The starting design is an antibody Fv modelled against an RsaL-like HTH domain-containing protein from Rhodocyclales. Its two chains meet over a target loop and reach onto the neighbouring helices.

Target sequence: MARKGRAKVCKAITDPQTYRQATGLNQSAFWAPLGVTQSGGSRYESTGRAIPTPVALLLVLRDQGIINDEILEEARRTVDASRG

Starting design: VH: QVQLVQSGAEVKKPGSSVKVSCKASGYNLDLSFINWVRQAPGQGLEWMGRVRLGNGNADYAEKFKKRVTITADKSTSTAYMELSSLRSEDTAVYYCARSTVVRGALDYWGQGTLVTVSS VL: EIVLTQSPDFQSVTPKEKVTITCSANSAILLVYWYQQKPDQSPKLWVHGTSKLASGVPSRFSGSGSGTDFTLTINSLEAEDAATYYCHHFFGRRSTFGGGTKVEIK

The two are predicted to dock like this:
């Protein structure tokens, strides 16, 4: 149950397929910067699977224009290097 | 493809206000930001702020926060920048430029609007 | 607040020579964008993500850098490359531009 507050609903979470189609990106291009495979993204879009909190946080930050795919791609290079 | 078309040049007196419009056309503008960038004669580019076309949420550069109001009309896909308390140093070309929730690059630019402030 | 300092402000370069433009941030940033602007024209996106050329940009251009120091390079200057080049940073709902570097043909 949501607490009374100022948080707004993020459509990238509640209806990710419609949101993605609005960006003009295919599933691979939309989900890959978030560390999600095409097939994983497809399952989130088909309402059969809840979006995990880490991915949902990134969706909120991207939707708010705090980060973007260029920034995520650069950060991903550090993630890959850190895992070896 | 995206196009940004701005309102025409304006001549203003010090102390007055100016409101420049930027009409966006193209697919799916709901996730677009319209950024306002000005350029005084012979000078560089200066970011003023931006607005999300889909919801009207705006972000401002600290320098302009007290004098600028940036708005959007979703029904017409038009962003507006209003600069108040004009001074001669506000004489500049004012550009609108698009970014999106996925790309921070300013990939499409309007033609620019010259605002001249003279007594 | 991020401040971008470009160097040099101006350079006049012989055709076919190499041009190097620098953009230094006052603290570490992840990436920059570059724009080309010719007189009486709107700026054009030239490089995004530090090193990715925008559509239609000739391969003689390259972008590189990390941390606080970024460069735009023209490896063999052509007449049509005479323009002013701006670096740009975006993060956290804020953008800033460098002061610009004007490149002329000597």
């Amino acid at each position: 149950m949501a607490r009374k507050g100022r948080a707004k609903v993020c459509k990238a979470i509640t209806d990710p397929q419609t949101y993605r189609q609005a960006t003009g990106l295919n599933q691979s291009a939309f989900w890959a910067p978030l560390g999600v495979t095409q097939s994983g993204g497809s399952r989130y879009e088909s309402t059969g699977r809840a979006i995990p909190t880490p991915v949902a946080l990134l969706l909120v930050l991207r939707d708010q224009g705090i980060i973007n795919d260029e920034i995520l791609e650069e950060a991903r290079r550090t993630v890959d290097a850190s895992r070896g | 493809q995206v196009q940004l078309v701005q309102s025409g040049a304006e001549v203003k007196k010090p102390g007055s206000s100016v409101k420049v419009s930027c009409k966006a056309s193209g697919y799916n503008l709901d996730l677009s930001f319209i950024n306002w960038v000005r350029q005084a004669p012979g000078q560089g580019l200066e970011w003023m702020g931006r607005v999300r076309l889909g919801n009207g949420n705006a972000d401002y550069a600290e320098k302009f926060k007290k004098r600028v109001t940036i708005t959007a009309d979703k029904s017409t896909s038009t962003a507006y920048m209003e600069l108040s308390s004009l001074r001669s140093e506000d004489t500049a070309v004012y550009y609108c430029a698009r970014s999106t929730v996925v790309r921070g690059a300013l990939d499409y630019w309007g033609q620019g609007t010259l605002v001249t402030v003279s007594s | 607040e991020i401040v971008l300092t470009q160097s040099p402000d101006f350079q006049s370069v012989t055709p076919k020579e190499k041009v190097t433009i620098t953009c230094s941030a006052n603290s570490a940033i992840l990436l920059v964008y570059w724009y080309q602007q010719k007189p009486d024209q709107s700026p054009k996106l030239w490089v995004h993500g530090t090193s990715k050329l925008a559509s239609g940009v000739p391969s003689r251009f390259s972008g590189s850098g990390s941390g606080t120091d970024f460069t735009l390079t023209i490896n063999s200057l052509e007449a049509e490359d005479a323009a002013t080049y701006y670096c740009h940073h975006f993060f956290g709902r804020r953008s800033t531009f460098g002061g610009g570097t004007k490149v002329e043909i000597k």

All structures and effects here are computed predictions, plausible but untested by experiment. Binder residues carry H: (heavy) or L: (light), target residues have no prefix, and numbering runs sequentially along each chain.

At the centre, H:Phe33 and H:Arg50 meet Gly65, H:Arg52 pairs with Asp63, and L:Gly92 hydrogen-bonds to Ile66, backbone to backbone. H:Leu31 rests on Tyr19, Ala22 and Thr23, while H:Val102 sits among Leu25, Arg62 and Asp69. The light chain covers Ile71 and the glutamates around it.

Each mutant is made from and compared with the reference, the best design so far.

## Mutant 1: H:Tyr27 and H:Arg52

For predicted binding, is H:p.Tyr27Ser with H:p.Arg52Thr an improvement or a regression?

Result: A regression. Arginine gives Asp63 a salt bridge and a hydrogen bond to its backbone, and the short, neutral threonine supplies neither. Position H:27 has no steady contact either way, so losing Asp63 is the likelier cause.

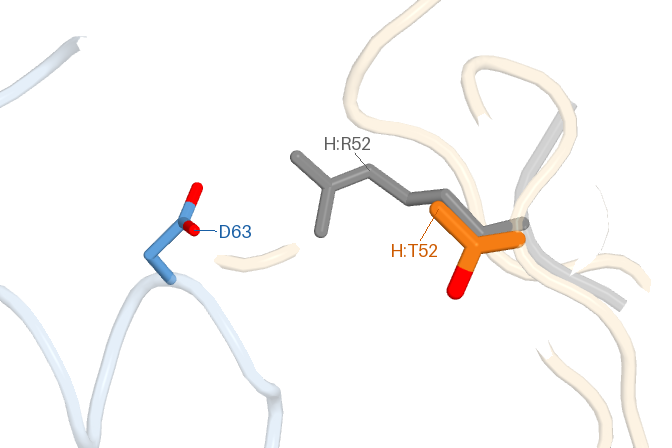
H:p.Arg52Thr beside Asp63, with the old side chain gray, the new one orange and the target blue. These views use one predicted model apiece and draw its polar contacts as dashes; a bond that most other predictions lack is treated as absent in the text.

## Mutant 2: H:Arg52

What happens to predicted affinity when H:p.Arg52Lys is introduced?

Result: It rises, and this becomes the reference. Lysine keeps the positive charge and both bonds to Asp63, while H:Val102 loses contact with Arg62. These contacts don't explain the gain.

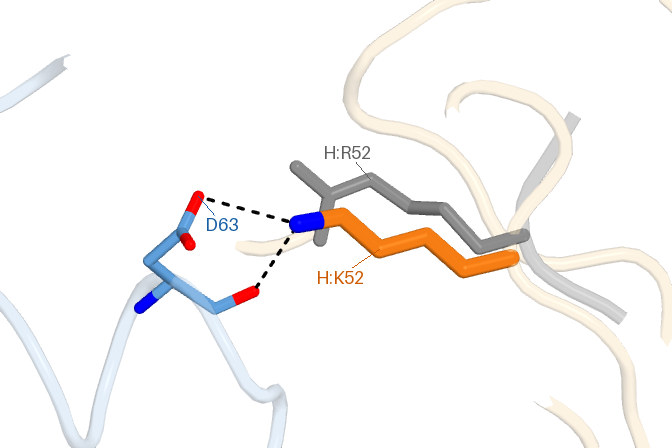
H:p.Arg52Lys beside target Asp63.

## Mutant 3: L:Phe91 and L:Arg93

Does L:p.Phe91Tyr with L:p.Arg93Trp make a weaker or stronger partner?

Result: Weaker, the prediction suggests. L:Phe91 lies against Ile71, whereas tyrosine only grazes it and Ile66. Tryptophan gives up the arginine's hydrogen bond to Gln64 and its packing against Ile66, just brushing Gly65. Either loss could matter.

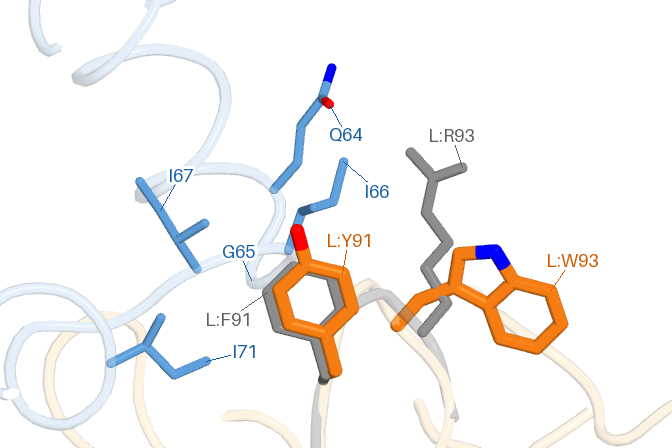
L:p.Arg93Trp and L:p.Phe91Tyr with target Gln64 to Ile67 and Ile71.

## Mutant 4: H:Leu31 and L:Phe90

Is modelled binding enhanced by H:p.Leu31Phe with L:p.Phe90Tyr?

Result: No, greatly diminished. The ring at H:31 keeps Tyr19 and Thr23 but misses Ala22. L:Tyr90 trades hydrophobic contact with Ile71 for a hydrogen bond to the Gly65 backbone. The two effects can't be separated.

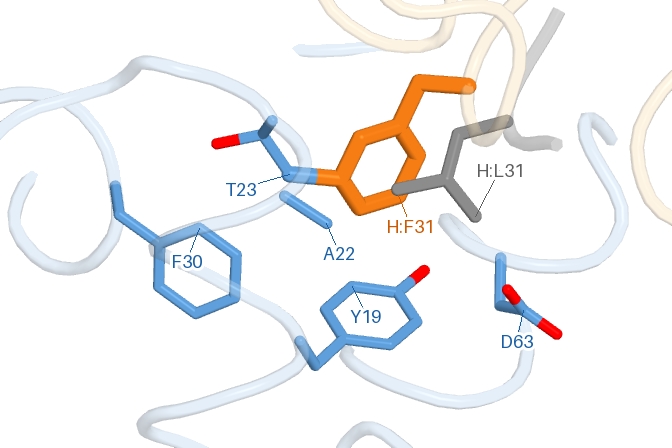
H:p.Leu31Phe near target Tyr19, Ala22 and Thr23.

## Mutant 5: H:Arg103 and L:Phe91

True or false: H:p.Arg103Val with L:p.Phe91Trp is predicted to outperform the reference.

Result: False, it is expected to underperform. Tryptophan keeps Ile71 and adds Ile67, but valine hardly reaches Glu70, where arginine rested, and H:Leu31 loses Thr23. Removing a positive charge beside an acidic helix may contribute.

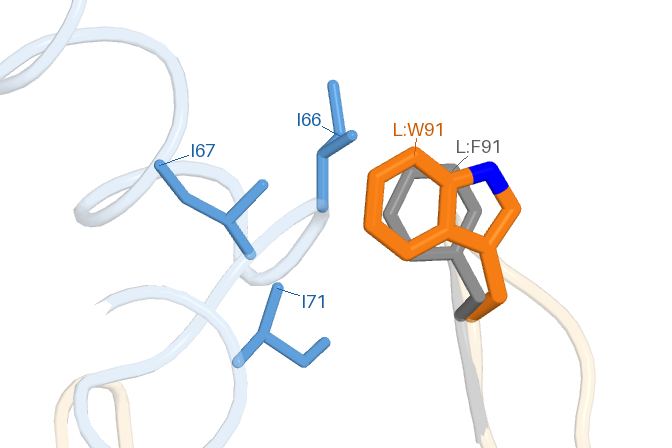
L:p.Phe91Trp with target Ile66, Ile67 and Ile71.

## Mutant 6: H:Leu31 and H:Val102

Is H:p.Leu31Ile with H:p.Val102Tyr an improvement or a regression in computed binding?

Result: A large regression. Tyrosine keeps valine's hold on Asp69 and adds Thr23, Leu25 and Arg62. Isoleucine, which branches closer to the backbone than leucine, loses Tyr19 and Ala22. That loss may outweigh the added contacts, or the tyrosine may be too bulky.

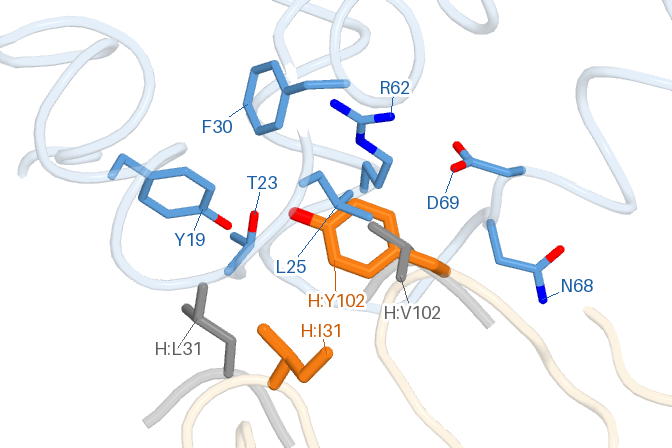
H:p.Val102Tyr and H:p.Leu31Ile near target Tyr19, Thr23, Leu25, Arg62 and Asp69.

## Mutant 7: H:Val101 and L:Gly92

What happens to modelled affinity with H:p.Val101His and L:p.Gly92Leu?

Result: It falls sharply. Histidine trades valine's contact with Asp63 for Leu25 and a backbone bond to Asp69, and nearby contacts rearrange. Leucine loses glycine's backbone bond to Ile66. Either change could be responsible.

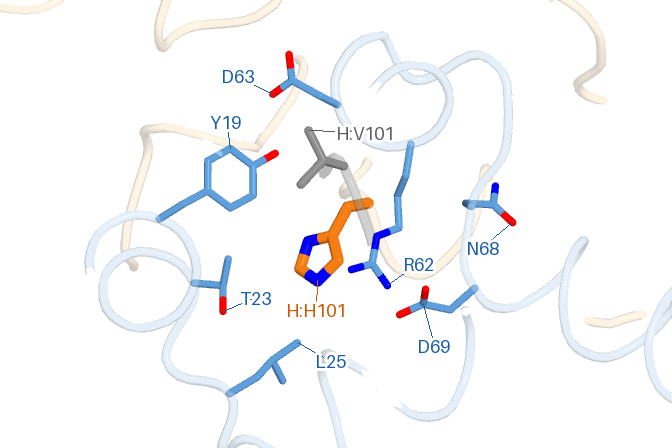
H:p.Val101His near target Leu25, Asp63 and Asp69.

## Mutant 8: L:Gly92

Does L:p.Gly92Leu alone make a weaker or stronger partner?

Result: Much weaker, by prediction. The backbone bond to Ile66 again gives way to a glancing contact. Glycine, lacking a side chain, probably allows a close approach or a backbone shape that leucine cannot.

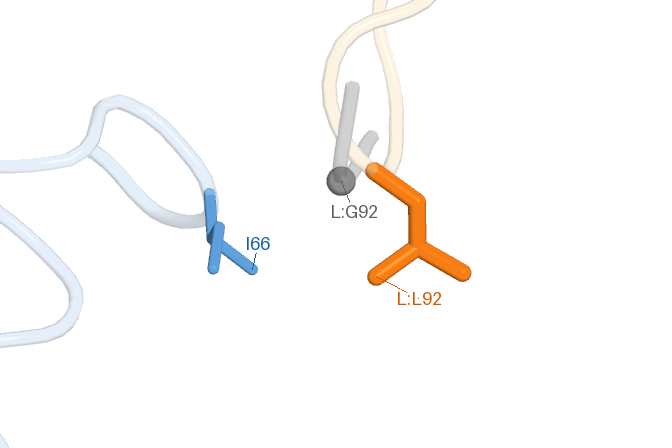
L:p.Gly92Leu beside target Ile66.

## Mutant 9: L:His48 and L:Lys52

Is predicted binding enhanced by L:p.His48Asn with L:p.Lys52Tyr?

Result: No, essentially unaltered, so the reference stays. Asparagine settles against Glu70, which the framework histidine only skimmed. Tyrosine replaces the salt bridge to Glu73 with a hydrogen bond to Arg77. Gains and losses may cancel.

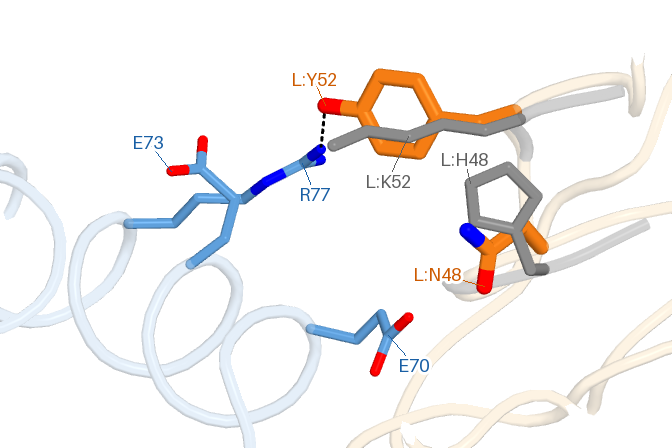
L:p.Lys52Tyr and L:p.His48Asn with target Glu70, Glu73 and Arg77.

## Mutant 10: H:Phe33

True or false: H:p.Phe33Leu would beat the reference in modelled binding.

Result: False, it falls far short. Phenylalanine lies against Gly65, which leucine scarcely reaches. A glycine leaves the target backbone exposed, and a flat ring probably covers it better. New contacts between H:Asn28 and Thr23 don't compensate.

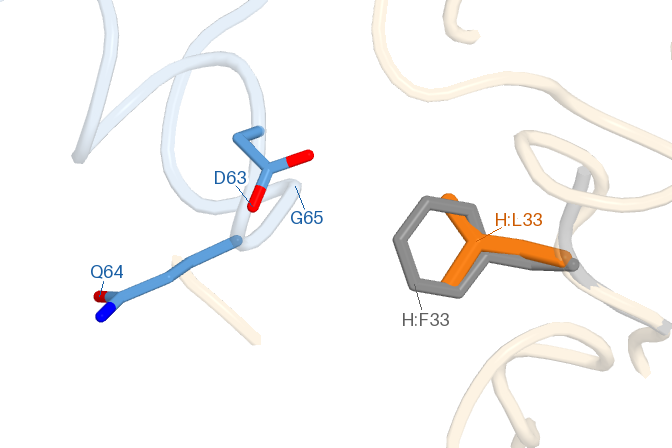
H:p.Phe33Leu with target Asp63, Gln64 and Gly65.

## Mutant 11: H:Asp30 and H:Val102

For predicted binding, is H:p.Asp30Glu with H:p.Val102Thr an improvement or a regression?

Result: An improvement, and both mutations join the reference. Threonine keeps the Asp69 contacts and picks up Leu25 and Arg62. It resembles valine in shape but has a hydroxyl, which may suit this partly charged site. Glutamate just reaches Lys11, where aspartate had no steady partner, so it may contribute too.

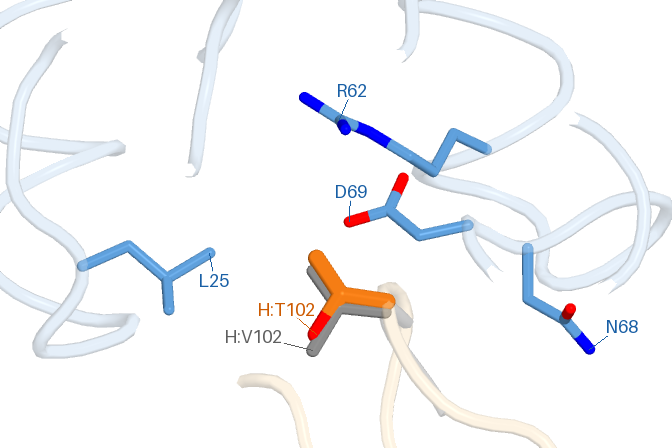
H:p.Val102Thr among target Leu25, Arg62, Asn68 and Asp69.

## Mutant 12: H:Glu30 and H:Thr102

What happens to computed affinity with H:p.Glu30Asp and H:p.Thr102Gly?

Result: It falls steeply. Glycine preserves the backbone bond to Asp69 but gives up the packing against Leu25, Arg62 and Asp69. The return to aspartate loses only a faint touch on Lys11, so the emptied site is the likelier cause.

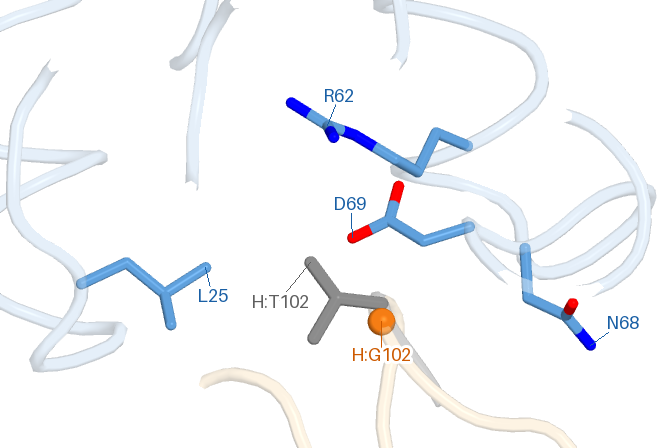
H:p.Thr102Gly among target Leu25, Arg62, Asn68 and Asp69.

## Mutant 13: H:Leu31 and L:Phe90

Does H:p.Leu31Ala with L:p.Phe90Tyr make a weaker or stronger partner?

Result: Far weaker in the model. Alanine appears too short for Tyr19 and Ala22. Tyrosine again leaves Ile71 to bond with the Gly65 backbone, and this time H:Arg50 loses its own hold there, possibly through competition.

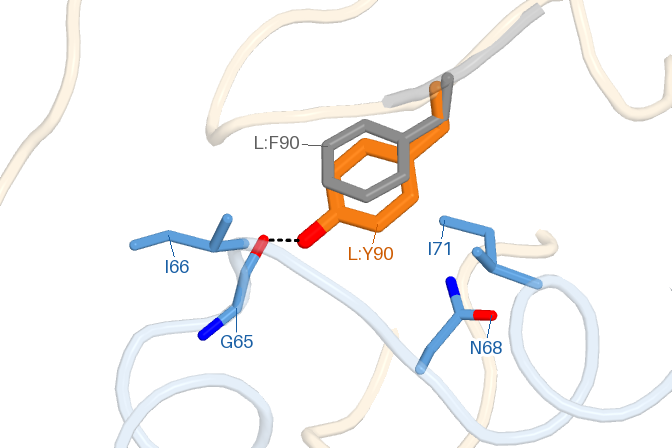
L:p.Phe90Tyr with target Gly65, Ile66, Asn68 and Ile71.

## Mutant 14: H:Ala105 and L:Phe90

Is modelled binding enhanced by H:p.Ala105Leu with L:p.Phe90Ile?

Result: Yes, enhanced, and both carry forward. Leucine, like alanine, only brushes Glu70, and isoleucine swaps packing against Ile71 for light contact with it and Asn68. Target contacts don't explain the gain, though a better fit between the binder's own loops might.

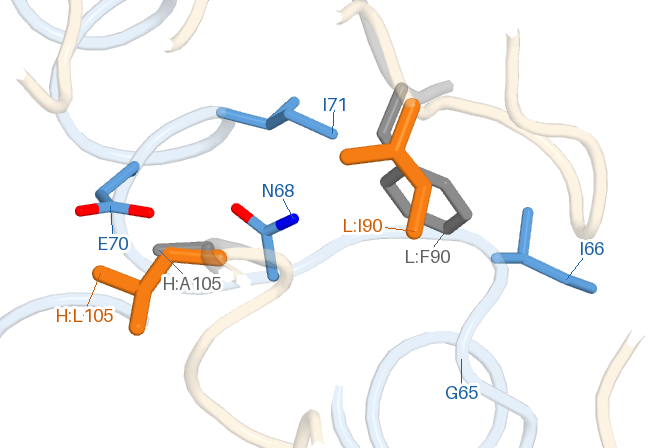
L:p.Phe90Ile and H:p.Ala105Leu near target Asn68, Glu70 and Ile71.

## Mutant 15: H:Phe33 and L:Phe91

True or false: H:p.Phe33Leu with L:p.Phe91Tyr is predicted to outperform the reference.

Result: False, it is expected to underperform badly. The two positions let go of Gly65 and Ile71 respectively, and L:Gly92 loses its bond to Ile66. The heavy-chain mutation is very costly alone, so tyrosine's share is unclear.

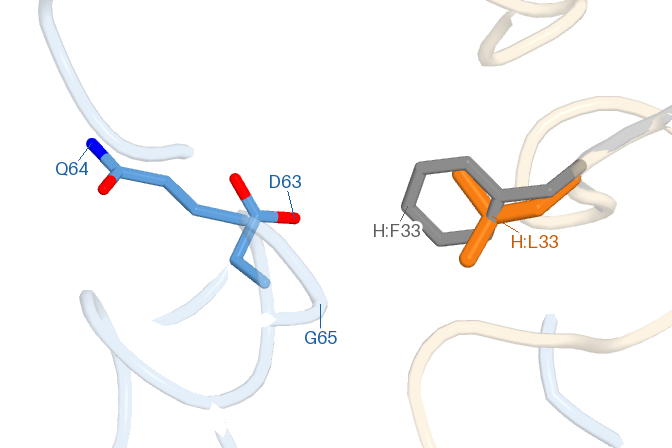
H:p.Phe33Leu beside target Asp63, Gln64 and Gly65.

## Mutant 16: H:Val101 and L:Phe91

Is H:p.Val101Leu with L:p.Phe91Asp an improvement or a regression in predicted binding?

Result: A large regression. Leucine meets Tyr19 and Arg62 instead of Asp63, and H:Thr102 loses Arg62. Aspartate abandons Ile71, and the L:Gly92 bond to Ile66 disappears. A charge probably suits this hydrophobic patch poorly, though either mutation could be at fault.

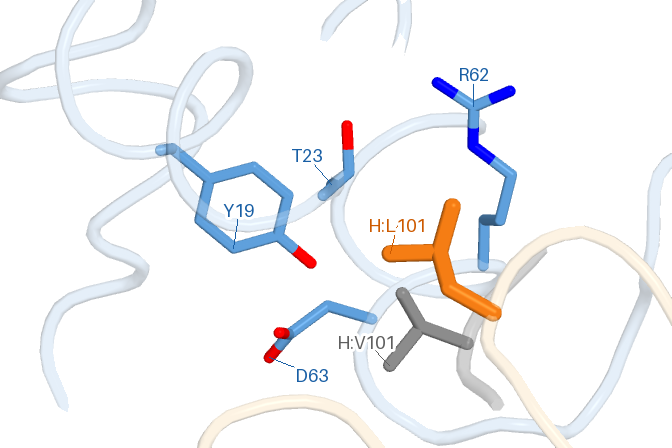
H:p.Val101Leu with target Tyr19, Thr23, Arg62 and Asp63.

## What the target favors

The best design is mutant 14, with a confidently modelled interface and far better predicted binding than the start. It carries H:p.Asp30Glu, H:p.Arg52Lys, H:p.Val102Thr, H:p.Ala105Leu and L:p.Phe90Ile.

Final design: VH: QVQLVQSGAEVKKPGSSVKVSCKASGYNLELSFINWVRQAPGQGLEWMGRVKLGNGNADYAEKFKKRVTITADKSTSTAYMELSSLRSEDTAVYYCARSTVTRGLLDYWGQGTLVTVSS VL: EIVLTQSPDFQSVTPKEKVTITCSANSAILLVYWYQQKPDQSPKLWVHGTSKLASGVPSRFSGSGSGTDFTLTINSLEAEDAATYYCHHIFGRRSTFGGGTKVEIK

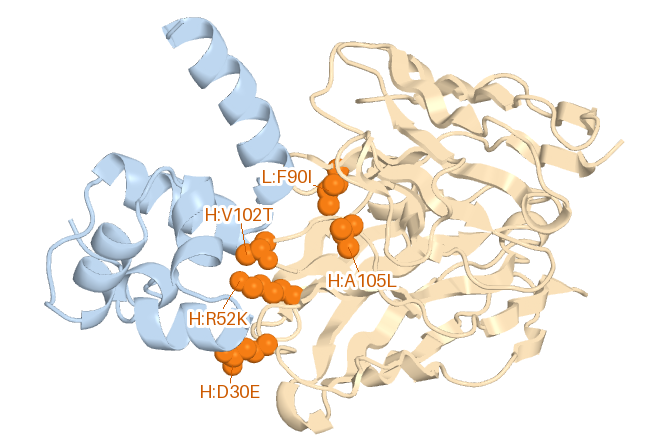
The final complex, with the target pale blue, the binder pale orange and the side chains that differ from the start as orange spheres.

The clearest preferences, each backed by a single mutation, concern the target stretch from Asp63 to Ile66. The predictions favor a positive charge at H:52 facing Asp63, with lysine ahead of arginine, a phenylalanine ring at H:33 over Gly65, and glycine at L:92 bonding to Ile66. Leucine is one to avoid at both H:33 and L:92.

Paired mutations give more tentative guidance. They favor leucine at H:31 against Tyr19 and Ala22, valine at H:101, a compact threonine at H:102, phenylalanine at L:91 on Ile71, and arginine at L:93 beside Gln64. Designs fare worse when they empty or greatly enlarge H:102, put tyrosine at L:90, or add polarity or bulk at L:91. The light-chain edge near Glu73 looks more forgiving. Overall, the predictions favor keeping the close fit around the central loop over adding contacts with large aromatic side chains.